Student: The target is a nucleotidyltransferase domain-containing protein from Geosporobacter subterraneus, with this sequence: MMNNSENKPISKELNQYQTIPLIIDVIIKQVDPQKIILFGSCAKRYISKNSDIDLCVVIDEIQSPKHKRKMKISLLEKLLQITEHEVDILICSKEEWEKNHKDKSTFIGKIAGEGELIYGR

The binder is a nanobody, starting from this sequence: QVQLQESGGGLVQAGGSLRLSCAASRSSSTILMMNWYRQPPGMQRELVATIILDHFFFYADSVKGRFTISRDRARNTVYLQMNSLKPEDTGVYYCNAYITDGERGTLQKYWGQGTQVTVSS

In silico complex, binder last:
């Protein structure tokens, strides 16, 4: 029964949580990431109504800084169509991740230490 | 195709406990969100508990403190531990999952066939 009973939310907060799978799906389709790491305040047990969603998206290769910037802009434009939540996306290459993820003095290393792996291939 | 199979339902006396399981048939897919719903006799299906990305948890007010949702990634199974059961908890319990399926991951929604829970006084 997918009609009114399943579209009838128990609370407004639950509807907000149900957009997270849609956000991840957009990212997977758009950039085919190696992994996605959730970090920041939303890496805690519960998400608040106004929490930003901070994601680190690791991709196989970045051809140039312009390629990275264009990819991020295109991704954020699509996410605006599906959610009003602020979604902050850091894109890095597999090479940058492997180089830095164990070094807590780097931003990537802090993400690796604080974050939660939520998608990987 | 992914199939969800619920188990663990049955007849139990008020105050008792049951543990429901929902096993996904294929493990190559990524489960982004799992939900437990219930449908009491002659009533609409209602959301009971949600787990998103093994990180965010939600419970309906009527079960908060008594029910616990959890996931075993190795067994590709989601559980609903139901304690201090009441006659009002009687109904058919359904699991529901949002899964990225296939090589590039297309978001799909799957439902189990349901398991009966009957709580007698």
């Amino acid at each position: 029964m997918m009609n009114n009973s399943e579209n009838k939310p128990i609370s407004k907060e639950l509807n907000q949580y149900q957009t997270i799978p849609l956000i991840i799906d957009v990212i997977i389709k758009q950039v085919d990431p190696q992994k996605i790491i959730l970090f920041g305040s939303c890496a805690k047990r519960y998400i608040s109504k106004n929490s930003d969603i901070d994601l680190c998206v690791v991709i196989d290769e970045i051809q140039s800084p312009k390629h990275k910037r264009k990819m991020k802009i295109s991704l954020l434009e699509k996410l605006l169509q599906i959610t009003e939540h602020e979604v902050d996306i850091l894109i890095c290459s597999k090479e940058e991740w492997e180089k830095n993820h164990k070094d807590k003095s780097t931003f990537i290393g802090k993400i690796a230490g604080e974050g939660e792996l939520i998608y990987g291939r | 195709q992914v199939q969800l199979q619920e188990s663990g339902g049955g007849l139990v006396q008020a105050g008792g406990s049951l543990r429901l399981s929902c096993a996904a048939s294929r493990s190559s897919s990524t489960i982004l969100m799992m939900n437990w719903y219930r449908q009491p006799p002659g009533m609409q299906r209602e959301l009971v508990a949600t787990i998103i990305l093994d990180h965010f948890f939600f419970y309906a007010d009527s079960v908060k403190g008594r029910f616990t949702i959890s996931r075993d990634r190795a067994r590709n199974t989601v559980y609903l531990q139901m304690n201090s059961l009441k006659p009002e908890d009687t109904g058919v319990y359904y699991c529901n999952a949002y899964i990225t399926d296939g090589e590039r991951g297309t978001l799909q929604k799957y439902w189990g066939q349901g398991t009966q829970v009957t709580v007698s006084s």

What is the site like?

Tutor: It spans helices, strands and loops, mixing hydrophobic and charged side chains. The structures, and each swap's effect on binding, are computed rather than measured.

Student: On the nanobody, leucine 53 to alanine is paired with threonine 106 to valine. Leu53 rests against target Ile118, while Thr106 grazes target Asp25 and Lys29. What happens?

Tutor: Predicted affinity falls, so the starting design remains the baseline. No reliable pose emerges. Alanine may leave a hollow where leucine sat, but either swap could be responsible.

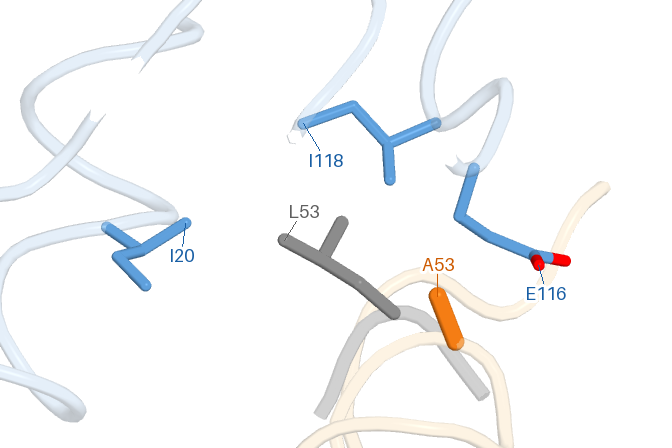
Leucine 53 to alanine, with the old side chain gray, the new one orange, and target Ile20, Glu116 and Ile118 blue. Here and below, any dashes link polar atoms that lie close in one sampled model; some don't hold up in repeat predictions, and the text doesn't count them.

Student: What about leucine 32 to threonine with leucine 107 to glutamate? Leu32 touches target Pro21 and Ile24, and Leu107 touches target Pro21 and Asp25.

Tutor: This variant lowers predicted affinity, and its placement is uncertain. Both swaps sacrifice hydrophobic surface, and glutamate might be repelled by target Asp25.

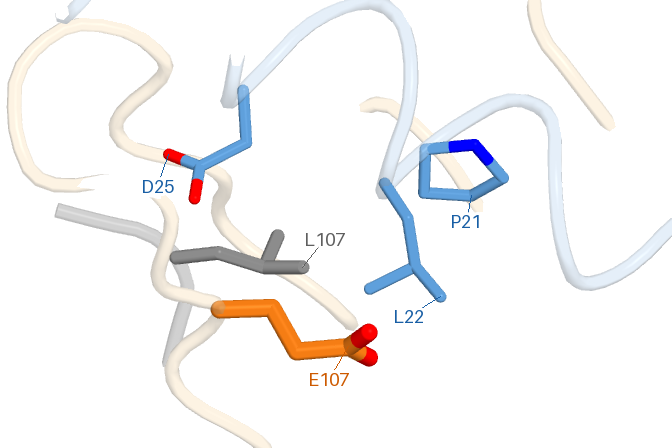
Leucine 107 to glutamate, overlaid on the earlier pose, with target Pro21, Leu22 and Asp25.

Student: And isoleucine 52 to tyrosine with leucine 107 to serine? Ile52 lies against target Tyr17 and Ile20, and Leu107 against target Pro21 and Asp25.

Tutor: Predicted affinity falls. Without a dependable structure, I can only suggest that tyrosine crowds the target helix or that serine covers too little of it.

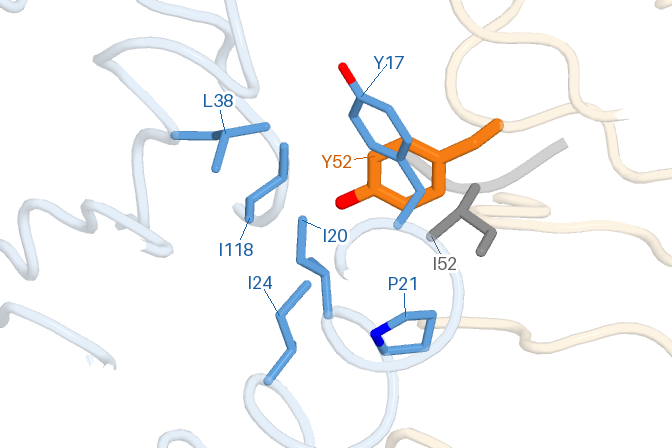
Isoleucine 52 to tyrosine, near target Tyr17, Ile20 and Pro21.

Student: In CDR1, Thr30 meets target Tyr119, and Leu32 meets target Pro21 and Ile24. How does threonine 30 to isoleucine fare with leucine 32 to aspartate?

Tutor: The pair brings a fall in predicted affinity and no trustworthy pose. Burying aspartate's charge against nonpolar side chains is a plausible cost, though that swap isn't isolated.

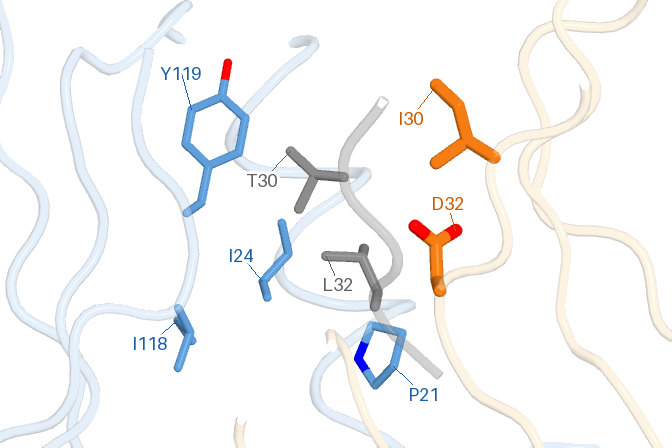
Leucine 32 to aspartate and threonine 30 to isoleucine, with target Pro21, Ile24 and Tyr119.

Student: Take phenylalanine 56 to glutamine with glycine 105 to tryptophan. Phe56 nestles among target Ile20, Leu38, Cys42 and Ile47, while Gly105 skims target Asp25, Ile28 and Lys29.

Tutor: Predicted affinity falls, and the new contacts are unresolved. Glutamine probably replaces the ring poorly in that hydrophobic cluster, and tryptophan's bulk could also interfere.

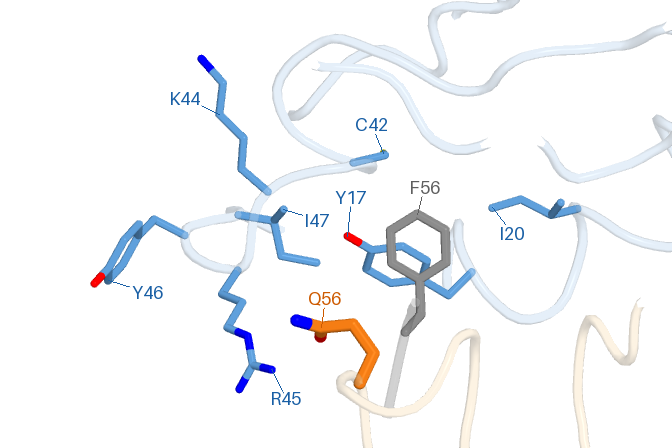
Phenylalanine 56 to glutamine, with target Ile20, Cys42 and Ile47.

Student: What comes of threonine 30 to arginine with leucine 107 to valine? Thr30 contacts target Tyr119, and Leu107 contacts target Pro21 and Asp25.

Tutor: Predicted affinity rises, and both swaps enter the baseline. The nanobody shifts, setting its Arg30 against target Ile118 and its Thr100 against target Tyr119. Val107 touches target Ile24 and Asp25, and its backbone hydrogen-bonds to that aspartate. A shorter side chain that stays hydrophobic may let CDR3 settle closer, but the credit belongs to the pair.

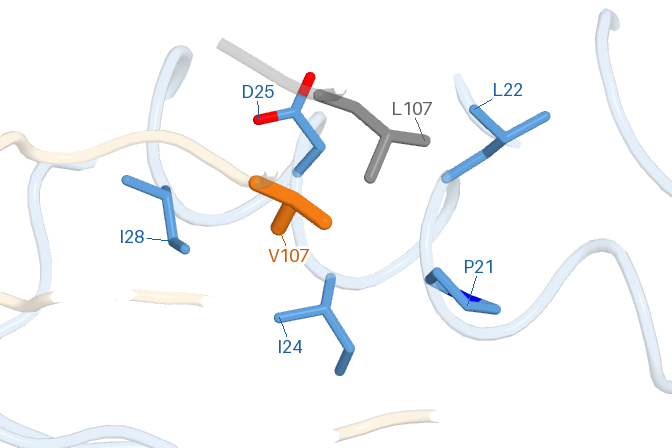
Leucine 107 to valine, with target Pro21, Ile24 and Asp25.

Student: Nanobody Phe56 now touches target Tyr17, Cys42 and Ile47, and Phe58 touches target Leu14 and Tyr17. What about phenylalanine 56 to tyrosine with phenylalanine 58 to arginine?

Tutor: Predicted affinity falls, with no convincing arrangement of the complex. A hydroxyl and a charge may be hard to accommodate on this largely nonpolar surface.

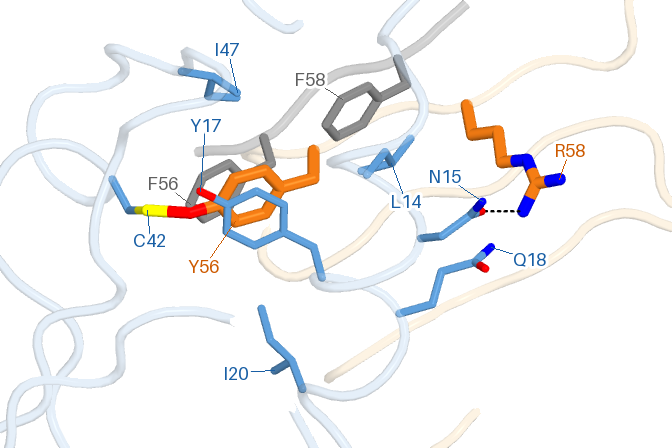
Phenylalanine 56 to tyrosine and phenylalanine 58 to arginine, with target Leu14, Tyr17 and Ile47.

Student: In CDR3, Gly102 only brushes target Gly120. What does glycine 102 to tyrosine do?

Tutor: Predicted affinity rises sharply, and Tyr102 joins the baseline. It lies against target Tyr119, Gly120 and Arg121, at the chain's end. The gain belongs to this swap alone, probably because the broad ring covers surface that glycine cannot reach.

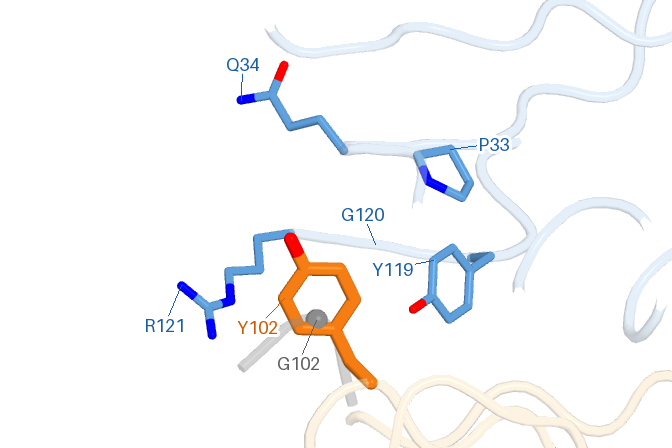
Glycine 102 to tyrosine, with target Tyr119, Gly120 and Arg121.

Student: And leucine 53 to isoleucine? Leu53 now sits against target Ile20 and Leu38.

Tutor: There is a fall in predicted affinity, so leucine stays. Isoleucine keeps target Ile20 but loses Leu38. Nanobody His55 and Arg30 lose hydrogen bonds to the target backbone at Cys42 and Leu117 respectively, though Arg30 now leans on Leu117. Branching nearer the backbone apparently fits this spot less well.

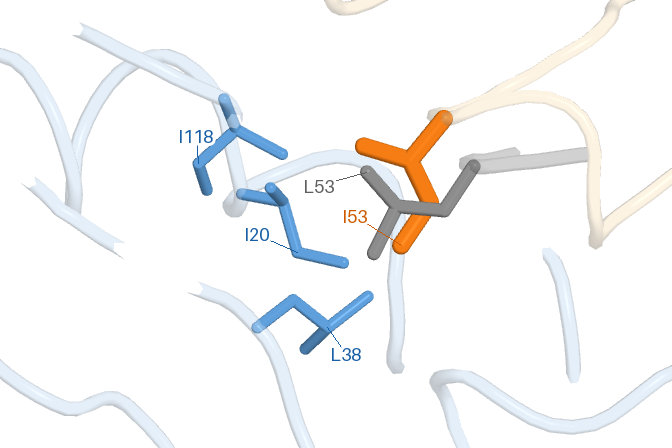
Leucine 53 to isoleucine, with target Ile20, Leu38 and Ile118.

Student: How about glycine 105 to aspartate? The glycine lightly touches target Ile28, Lys29 and Tyr119.

Tutor: Predicted affinity falls steeply, and the nanobody cannot be placed reliably. Repulsion from nearby target Asp32 is a possible cause.

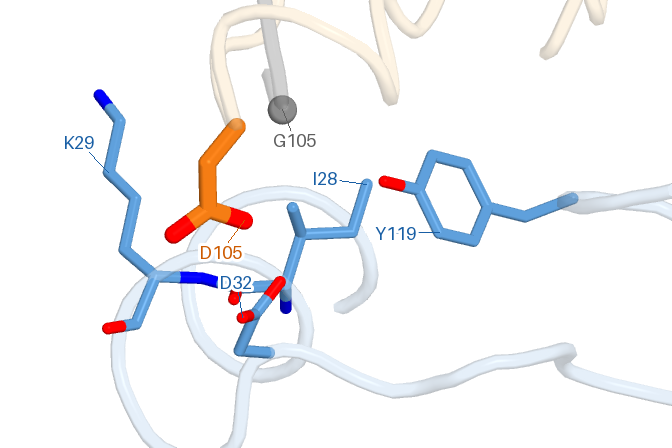
Glycine 105 to aspartate, overlaid on the earlier pose, with target Ile28, Lys29, Asp32 and Tyr119.

Student: Nanobody Asp101 makes only glancing contact with target Tyr119. What follows from aspartate 101 to glutamine?

Tutor: Predicted affinity falls. Gln101 finds no lasting partner, and its neighbor Tyr102 loses contact with target Gly120. Aspartate may help shape the loop that presents the tyrosine.

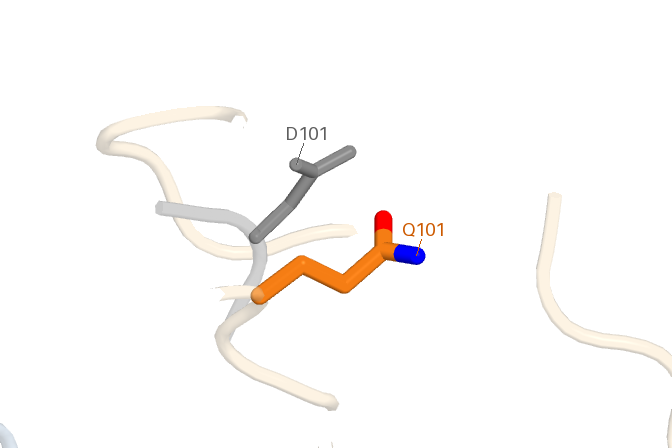
Aspartate 101 to glutamine, with the old binder overlaid on the new pose and no target residue close enough to draw.

Student: Consider isoleucine 52 to methionine with threonine 106 to aspartate. Ile52 touches target Tyr17 and Ile20, and Thr106 now hydrogen-bonds to target Asp25.

Tutor: Predicted affinity drops below the baseline's. The nanobody sits differently, with Met52 against target Tyr17 and Pro21, and Asp106 making no stable contact. Replacing a hydrogen-bond donor with an acid beside target Asp25 seems unfavorable, though methionine may contribute too.

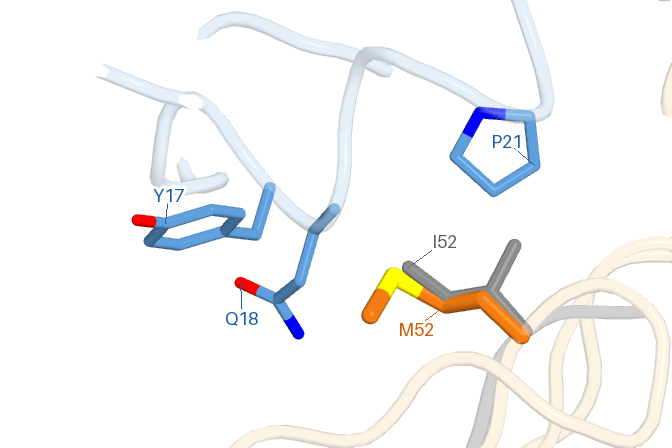
Isoleucine 52 to methionine, with the old binder overlaid on the new pose beside target Tyr17, Gln18 and Pro21.

Student: What about arginine 30 to tryptophan? Arg30 touches target Ile118 and hydrogen-bonds to the backbone of target Leu117.

Tutor: Predicted affinity falls, so arginine is kept. Tryptophan touches both residues but lacks the hydrogen bond, suggesting that extra packing doesn't repay its loss.

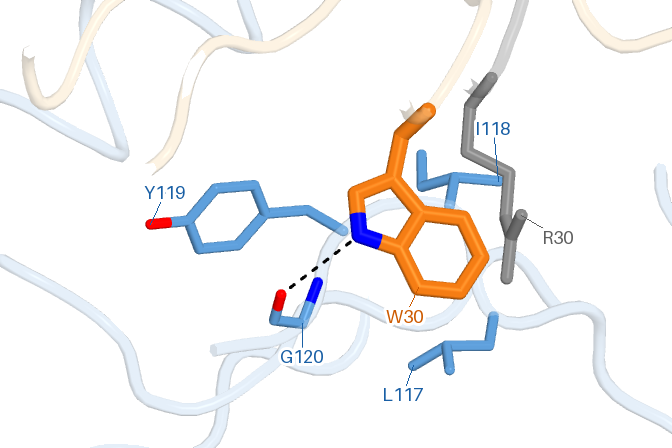
Arginine 30 to tryptophan, with target Leu117, Ile118, Tyr119 and Gly120.

Student: And phenylalanine 58 to alanine with glycine 105 to arginine? Phe58 rests on target Tyr17, while Gly105 grazes target Ile28, Lys29 and Tyr119.

Tutor: Predicted affinity rises, making this variant the baseline. Ala58 meets target Ile10 and Leu14, and Arg105 forms a salt bridge with target Asp32. Target Ile118 also gains packing from nanobody Leu32 and a backbone hydrogen bond from nanobody Thr100. A preference for positive charge at 105 would fit the earlier aspartate result, but alanine's share cannot be separated.

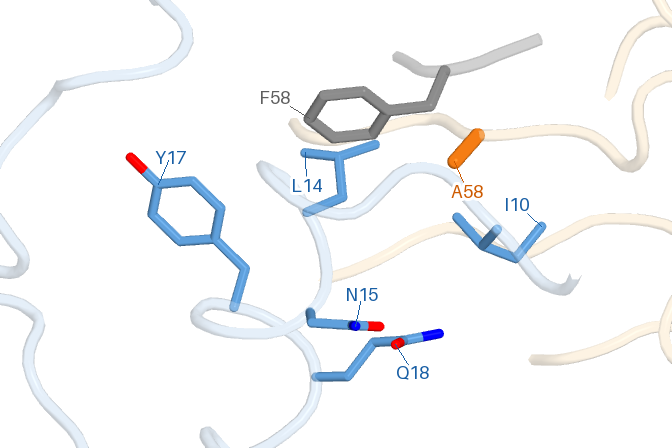
Phenylalanine 58 to alanine, with target Ile10, Leu14 and Tyr17.

Student: What of glutamate 103 to alanine with threonine 106 to serine? Glu103 forms a salt bridge with target Arg121, and Thr106 hydrogen-bonds to target Asp25 and Lys29.

Tutor: Predicted affinity holds roughly level, and the baseline stands. Ala103 has no consistent partner, Ser106 only skims target Asp25, Ile28 and Lys29, and nanobody Leu53 loses target Leu38. The contacts don't explain why these losses cost so little.

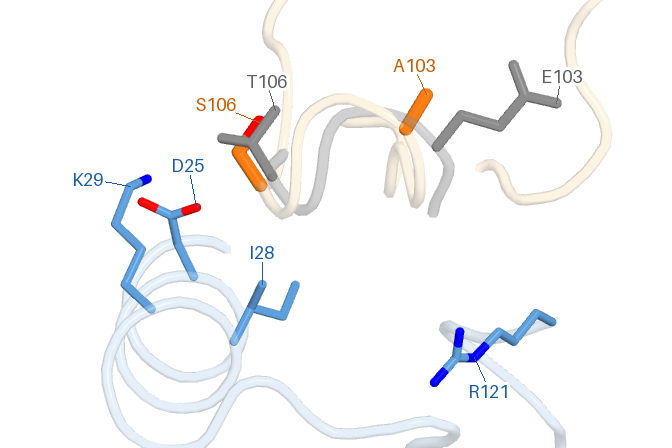
Threonine 106 to serine and glutamate 103 to alanine, with target Asp25, Ile28, Lys29 and Arg121.

Student: Which design comes out best overall?

Tutor: The one carrying threonine 30 to arginine, phenylalanine 58 to alanine, glycine 102 to tyrosine, glycine 105 to arginine and leucine 107 to valine. Its predicted affinity is far above the starting design's, and its interface is modelled with confidence. Its sequence is: QVQLQESGGGLVQAGGSLRLSCAASRSSSRILMMNWYRQPPGMQRELVATIILDHFFAYADSVKGRFTISRDRARNTVYLQMNSLKPEDTGVYYCNAYITDYERRTVQKYWGQGTQVTVSS

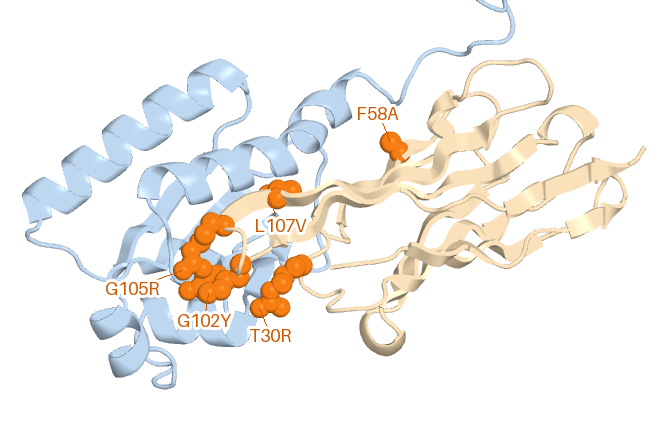
The final complex, with the target pale blue, the binder pale orange and side chains that differ from the start as orange spheres.

Student: So what does this target want from a binder?

Tutor: The predictions favor a closely fitted hydrophobic core. Nanobody Leu32 and Val107 cover the target helix around Pro21 and Ile24, while nanobody Ile52, Leu53 and Phe56 cover target Tyr17, Ile20, Leu38 and Ile47. Shape matters, since even isoleucine does worse than leucine at 53.

Around that core, the clearest gain is tyrosine at nanobody position 102, against the target's last residues. The predictions also favor hydrogen-bonding arginine over tryptophan at 30, and aspartate over glutamine at 101. A positive charge at 105, facing target Asp32, is favored together with a small side chain at 58, while 103 and 106 tolerate alanine and serine.

They argue most strongly against aspartate at 105. Less certainly, because those swaps come in pairs, they also discourage an acid at 106 and polar or charged replacements in the core.